# Refining a nanobody against UPF0102 protein CVU49_06360

Target, UPF0102 protein CVU49_06360: MDKPIPNTLFKTGEKIAQAYLASHGYLILSNNFRRRTGEIDIIARTENTLVFVEVKTRSYHSINSALANVGYTKQKKISITAIEYINQFAELGNLQTRFDVIVVFYNSREDNYSVKHFIDAFLPVCDD

Starting nanobody, numbered sequentially rather than by an antibody scheme: QVQLQESGGGLVQAGGSLRLSCAVSGSNFRFVIMDWYRQAPGKQRELVASLLTPDRTDYADSVKGRFTITRDNAKNTVYLQMNSLKPEDTAVYYCHAIIASREDLGTYNQYWGQGTQVTVSS

Computed backbone of the complex, before any changes:
Amino acid sequence: MDKPIPNTLFKTGEKIAQAYLASHGYLILSNNFRRRTGEIDIIARTENTLVFVEVKTRSYHSINSALANVGYTKQKKISITAIEYINQFAELGNLQTRFDVIVVFYNSREDNYSVKHFIDAFLPVCDD
Amino acid sequence: QVQLQESGGGLVQAGGSLRLSCAVSGSNFRFVIMDWYRQAPGKQRELVASLLTPDRTDYADSVKGRFTITRDNAKNTVYLQMNSLKPEDTAVYYCHAIIASREDLGTYNQYWGQGTQVTVSS
């Protein structure tokens, strides 16, 4: 049986992250939300919190929390794009916001995936 | 033990239709990501359609508007309805599932069917 090819692995990671969030009670509002300002992989809601999620897919495990790091430029793009989303759906304006990272690890030995969810991985970056 | 069994492939004239079925046994269907992939001779395996829980679908650009993925939770079966078939759709079609482990939450196992041949003649 053929294993997934690398580009398929990348797309599979985003699907697994959505399934993980849904199984943990999150409502998935949007995926692959794109504007000229940037893109957000998953937008979800839990209670009164709107959650903007960056998904990373890796082939090896690491215990190092540095895996949750999102570069400053990308944090800024995600933050600005999150504002674009909120402005388009005015009923969301009173929700708290949170920026998470989900890392999906592909284990080639077991031919399976594991998920690490880093809640509140960065604060919004909104400036000029 | 999770098993996937495909059926419904065959030979069809261009413009025709086929419905592929993938029966899933040994798992709770509600927590499953179900995909259809295809592999034409000399090409890499490509995603054709994806069914996410809850009820989100996605399609390759080459099949949008012609193919539809659906599910029947009572029968633990996923379908691929293929309409307006073209010779370029000729491939082996594989059912693929990703299922959350019940023993080790946060772990997702994947399963592949054996494949079913679809041949579209001019």

All structures and effects on binding described here are computational predictions, not measurements.

## 1. P54V, R56L and I98Y

P54V, R56L and I98Y together score level with the starting design, which remains the baseline. In the binder's CDR3, Tyr98 keeps Ile98's contact with target Ile16 and adds target Thr12 and Tyr113. In CDR2, Leu56 gives up a hydrogen bond to target Asn31, while Val54 stays peripheral. Gains and losses may cancel.

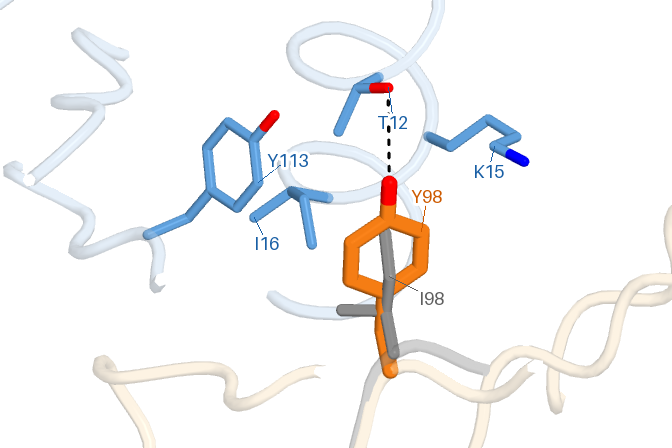
I98Y, with the old side chain gray, the new one orange, and target Thr12, Lys15, Ile16 and Tyr113 blue. Each close-up shows one of several predicted models, with close polar atoms joined by dashes; the discussion ignores those that don't recur across predictions.

## 2. L52I

L52I is predicted to boost binding and becomes the baseline. Both isomers rest against Lys15 and Gln18 on the target helix. Binder Arg56 gains contact with target Ile28, while binder Tyr108 loses target Tyr20. Branching nearer the backbone may seat CDR2 more comfortably.

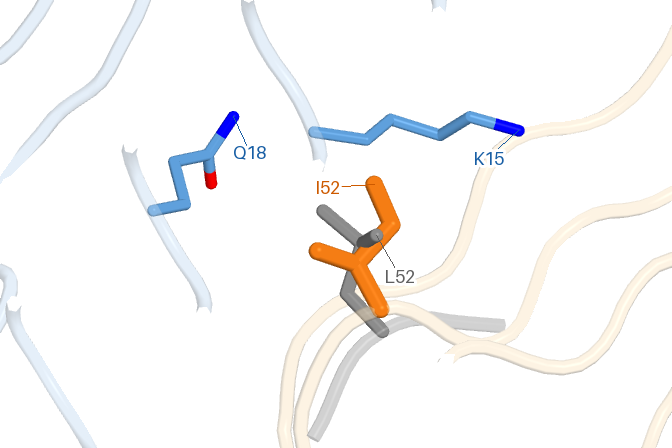
L52I beside target Lys15 and Gln18.

## 3. M34S

M34S leaves predicted binding essentially unchanged and is not kept. Neither side chain at this CDR1 position engages the target consistently. Elsewhere, binder Thr107 meets target Asn112, and binder Gly106 loses its backbone hydrogen bond to target Val115.

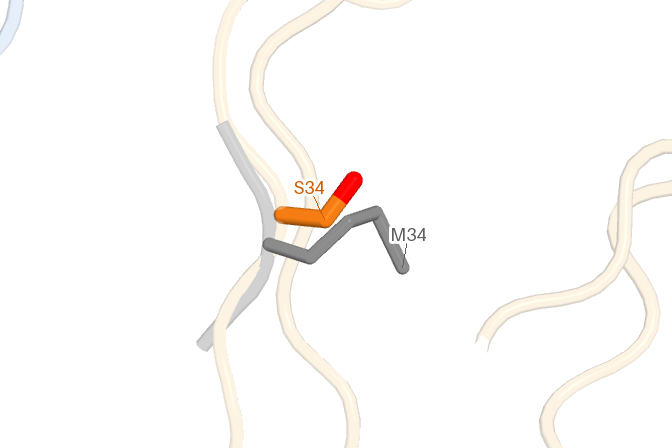
M34S, with no target residue near enough to draw.

## 4. F31P, I98E and G106I

With F31P, I98E and G106I, the modelled interface deteriorates sharply. Binder Ile106 reaches target Tyr20, but Pro31 loses the phenylalanine's contact with target Ser23, and Glu98 places a charge beside hydrophobic target Ile16. The nanobody shifts, and its Arg56 releases target Ile28 and Asn31. Any of the three substitutions could be responsible.

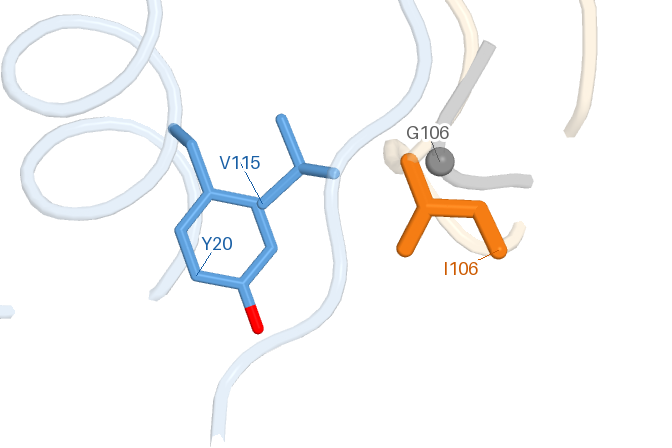
G106I beside target Tyr20 and Val115.

## 5. S50D

S50D scores below the baseline. In CDR2, the serine's hydrogen bond to target Lys15 becomes a salt bridge, and contact with target Ala19 passes from binder Ile33 to Val32 and Ile52. Pairing opposite charges looks attractive, so the contacts do not readily explain the decline.

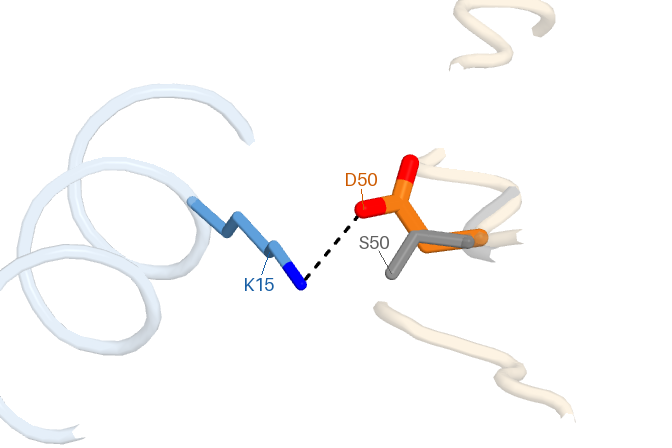
S50D beside target Lys15.

## 6. R56S, T107L and N109T

The predicted effect of R56S, T107L and N109T is negative. The binder's short Ser56 hydrogen-bonds to target Gln18 but lacks arginine's contacts with target Ile28 and Asn31. Binder Leu107 and Thr109 both lean on target Asn112, though Asn109's hydrogen bond to it is gone. Lost reach at position 56 is one plausible cost.

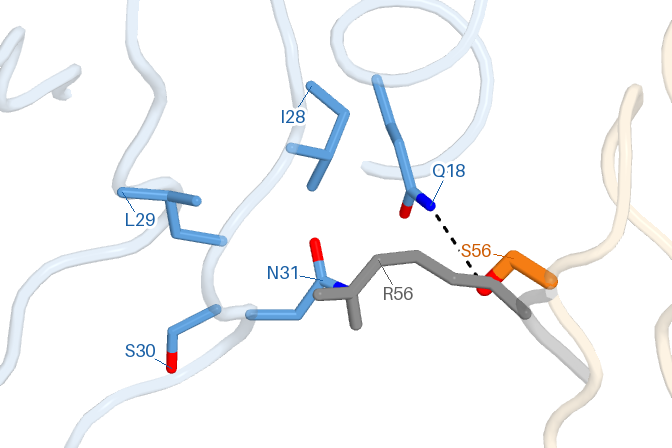
R56S with target Gln18, Ile28, Leu29, Ser30 and Asn31.

## 7. F31L, R56S and Y108N

F31L, R56S and Y108N are expected to reduce affinity. Binder Asn108 preserves the backbone hydrogen bond to target Tyr113 but no longer covers target Ile16 and Val115, a nonpolar surface probably ill suited to a small amide. Binder Leu31 loses target Ser23, and Ser56 again trades target Ile28 and Asn31 for Gln18. The salt bridge from binder Asp35 to target Lys15 also breaks.

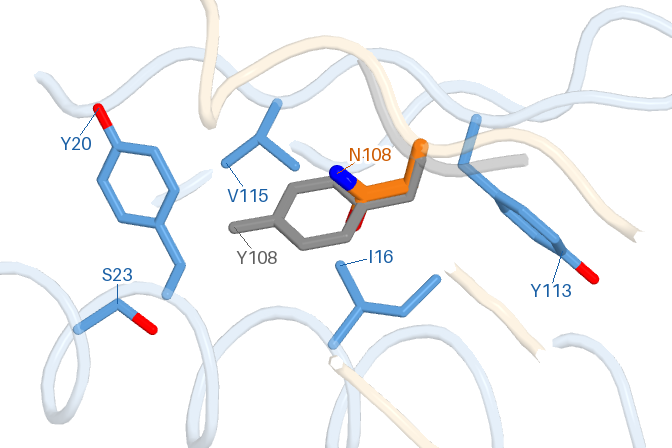
Y108N with target Ile16, Tyr20, Ser23, Tyr113 and Val115.

## 8. S50I, N109Y and Q110I

S50I, N109Y and Q110I are predicted to diminish binding. They remove hydrogen bonds to target Lys15, Asn112 and Asp111, respectively. The nanobody repositions, with the new side chains against target Phe10, Asn112 and Tyr113. Nonpolar contact seems a poor replacement for this set of polar interactions.

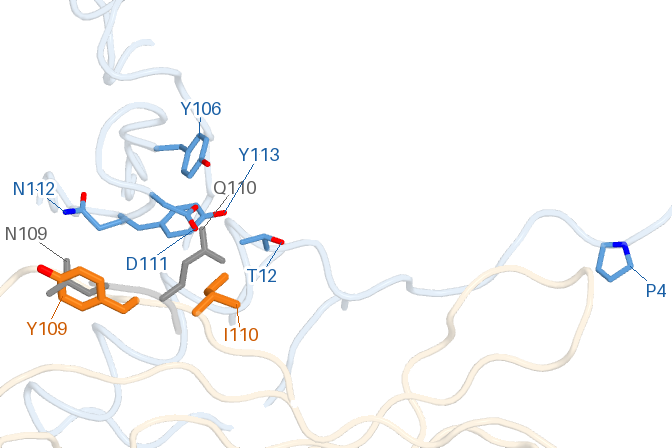
Q110I and N109Y with target Pro4, Thr12, Tyr106, Asp111, Asn112 and Tyr113.

## 9. F31Y, R56K and Y108I

F31Y, R56K and Y108I score on a par with the baseline, which stands. Binder Tyr31 spreads across target Ala19, Tyr20 and Ser23, and Lys56 still reaches target Asn31. Binder Ile108 loses target Ile16 but keeps its backbone bond and lies along target Tyr113, Ser114 and Val115. Broadly conserved chemistry may explain the tolerance.

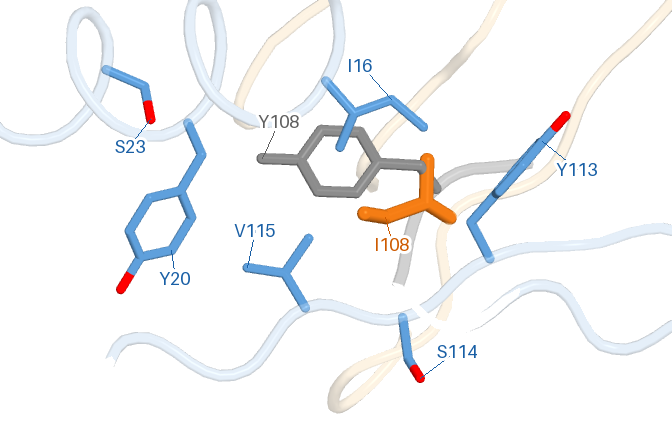
Y108I with target Ile16, Tyr20, Ser23, Tyr113, Ser114 and Val115.

## 10. D35W, R56N and T107E

D35W, R56N and T107E score far below the baseline. No reliable binding arrangement emerges, so the new contacts are unknown. Tryptophan cannot reproduce binder Asp35's salt bridge to target Lys15, and asparagine is much shorter than Arg56. Both may contribute, as may the new charge at the lightly engaged binder position 107.

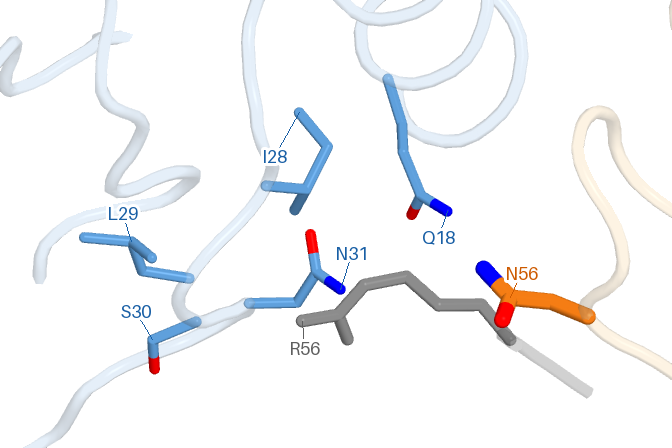
R56N with target Gln18, Ile28, Leu29, Ser30 and Asn31.

## 11. R102I, L105D and T107L

The modelled interface improves with R102I, L105D and T107L, and all three CDR3 substitutions enter the baseline. Binder Asp105 hydrogen-bonds to target His24, where leucine had no stable partner, and binder Tyr108 regains target Tyr20. Position 102 remains unengaged, and 107 still only grazes the target strand. The new bond is a plausible contributor, but it is not tested alone.

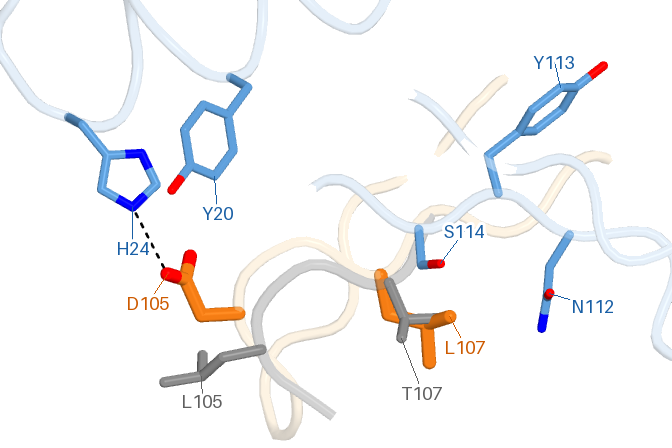
T107L and L105D with target Tyr20, His24, Asn112, Tyr113 and Ser114.

## 12. D35T

D35T is expected to reduce affinity. Neutral threonine in CDR1 loses the salt bridge to target Lys15 and finds no other partner. Binder Ser50 also stops hydrogen-bonding to that lysine, although it and binder Asp58 now rest against it. This single substitution gives the clearest sign that the charge pair matters.

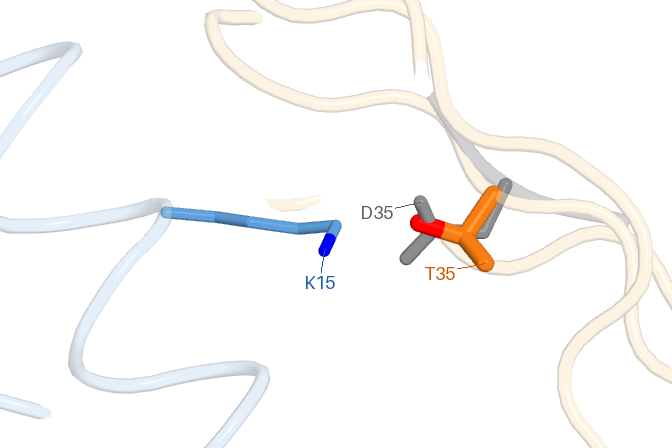
D35T beside target Lys15.

## 13. N109S

The predicted effect of N109S is neutral, and it is not adopted here. The smaller serine loses the hydrogen bond to target Asn112 and merely brushes that residue and target Asp111. The bond therefore appears dispensable.

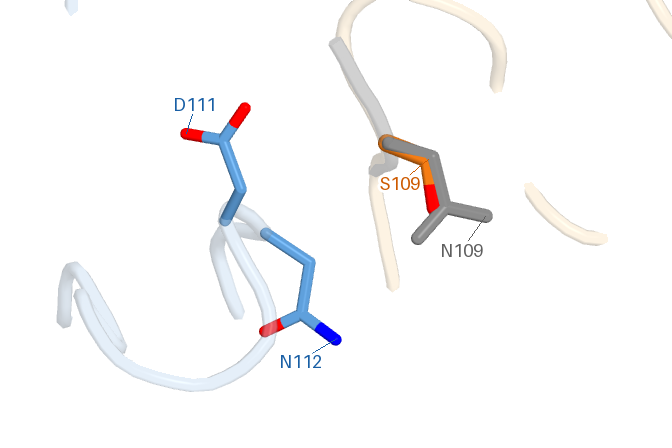
N109S beside target Asp111 and Asn112.

## 14. I98T, I99L and A100V

I98T, I99L and A100V are predicted to diminish binding. Binder Thr98 still touches target Ile16, while positions 99 and 100 have no consistent target contact before or after. Binder Gln110 loses its packing against target Asp111. Threonine's smaller nonpolar surface or an altered CDR3 shape could be the cause.

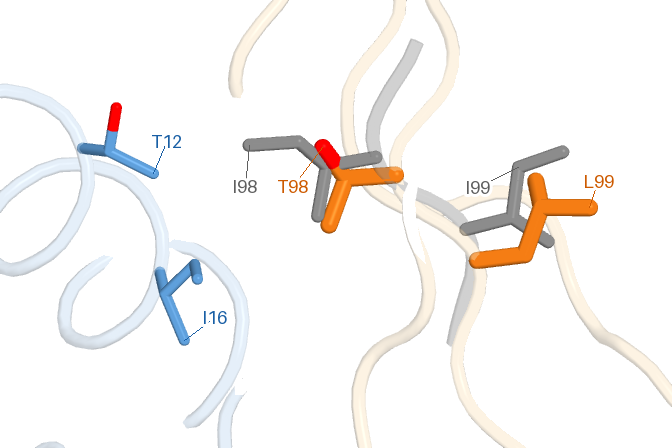
I98T and I99L with target Thr12 and Ile16.

## 15. S50N, L107F and Y108L

S50N, L107F and Y108L have a strongly negative predicted effect. Binder Leu108 holds target Tyr113 but abandons target Ile16, Tyr20 and Val115. Binder Phe107 settles against target Asn112. Meanwhile, target Lys15 loses both its hydrogen bond from binder position 50 and its salt bridge with Asp35. Disturbing two regions at once may explain the large drop.

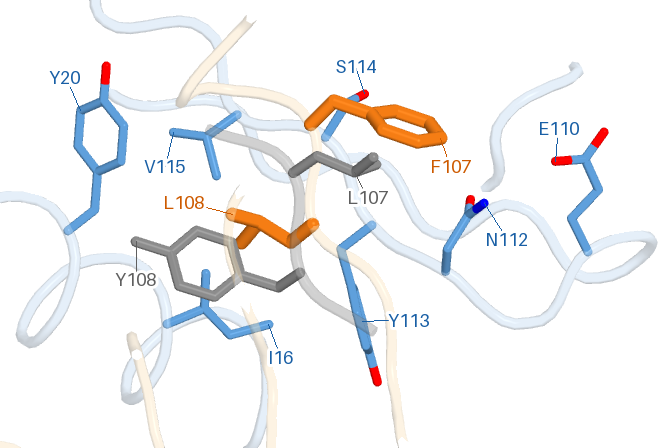
Y108L and L107F with target Ile16, Tyr20, Glu110, Asn112, Tyr113, Ser114 and Val115.

## 16. F31I, V32A and N109S

F31I, V32A and N109S are expected to enhance affinity and join the baseline. In CDR1, position 31 has no lasting target contact on either side of this change, and Ala32 only skims target Ala19, which now packs against binder Ile52 instead of Ile33. Binder Ser109 again drops the bond to target Asn112. Since N109S alone is neutral, the CDR1 pair probably contributes, though the contacts do not show how.

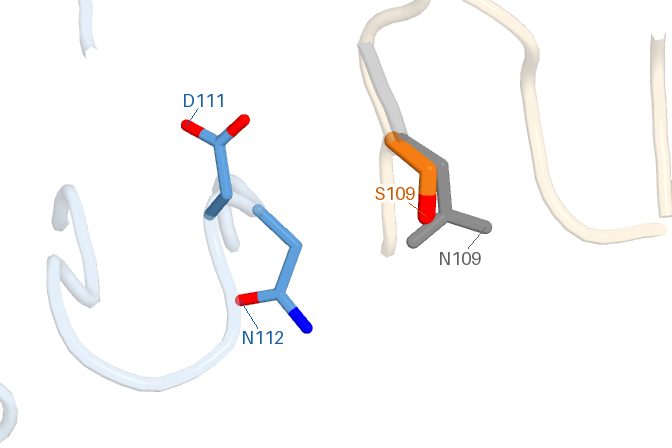
N109S with target Asp111 and Asn112.

## 17. S50D

On this baseline, S50D makes no appreciable predicted difference, so serine stays. A salt bridge again replaces the hydrogen bond to target Lys15, now without the rearrangement around target Ala19 seen in trial 5. Binder Asp35 already pairs with this lysine, so a second acid may have little to offer.

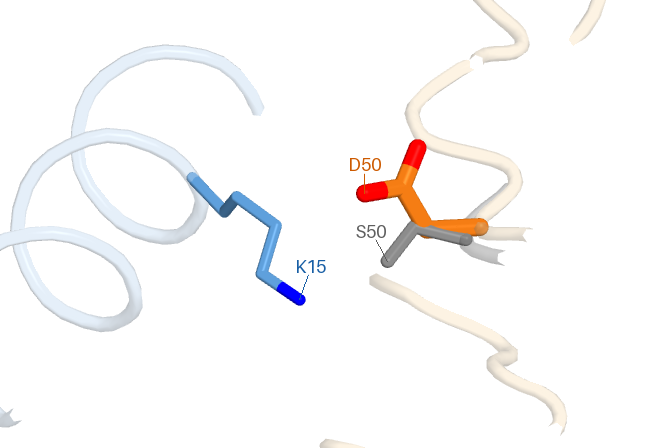
S50D with target Lys15.

## 18. I33R, D35F and Y108V

I33R, D35F and Y108V are predicted to diminish binding severely. The nanobody cannot be placed with confidence, so only the old contacts offer clues. Arginine brings positive charge where binder Ile33 meets target Lys15 and Ile16, while phenylalanine removes the lysine's acidic partner. Valine is probably too small to span target Ile16, Tyr20 and Val115.

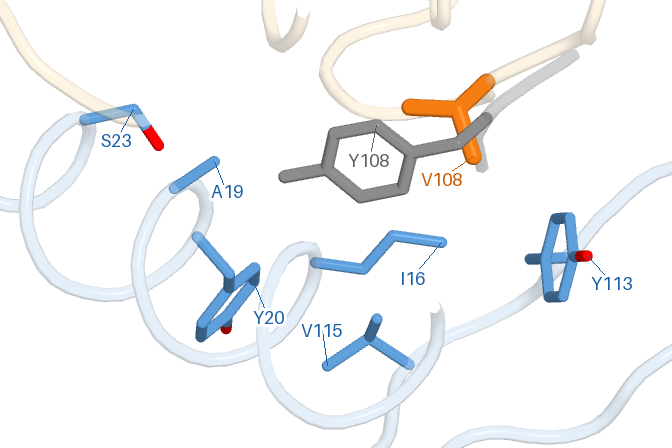
Y108V, laid onto the earlier design's pose, with target Ile16, Ala19, Tyr20, Ser23, Tyr113 and Val115.

## The resulting design

The best design comes from trial 16 and scores far above the start. It carries F31I, V32A, L52I, R102I, L105D, T107L and N109S, and its interface is predicted with confidence.

Final sequence: QVQLQESGGGLVQAGGSLRLSCAVSGSNFRIAIMDWYRQAPGKQRELVASLITPDRTDYADSVKGRFTITRDNAKNTVYLQMNSLKPEDTAVYYCHAIIASIEDDGLYSQYWGQGTQVTVSS

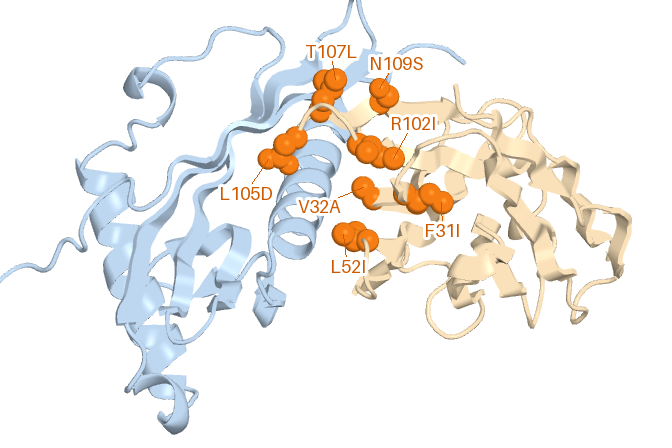
The final complex, with the target pale blue, the binder pale orange and side chains that differ from the start as orange spheres.

## What this target wants

Around target Lys15, the predictions favor an acid at binder position 35, a small hydrogen-bonding Ser50, and nonpolar support from Ile33 and Ile52.

The target's hydrophobic patch favors substantial side chains. Binder Ile98 covers target Ile16, and Tyr108 spans target Ile16, Tyr20 and Val115, although isoleucine at 108 is tolerated in one combination. The backbones of binder Gly106 and Tyr108 pair with the target strand at Val115 and Tyr113.

At the edges, the favored design has polar partners: a long, basic side chain at binder position 56 for target Asn31, Asp105 for target His24, and Gln110 for target Asp111. The evidence for these comes from combined substitutions.

The predictions argue against removing binder Asp35 and show no benefit from a second acid at 50. More tentatively, they disfavor glutamate or threonine at 98, short side chains at 56, losing hydrophobic coverage at 108, and exchanging several hydrogen bonds for nonpolar bulk.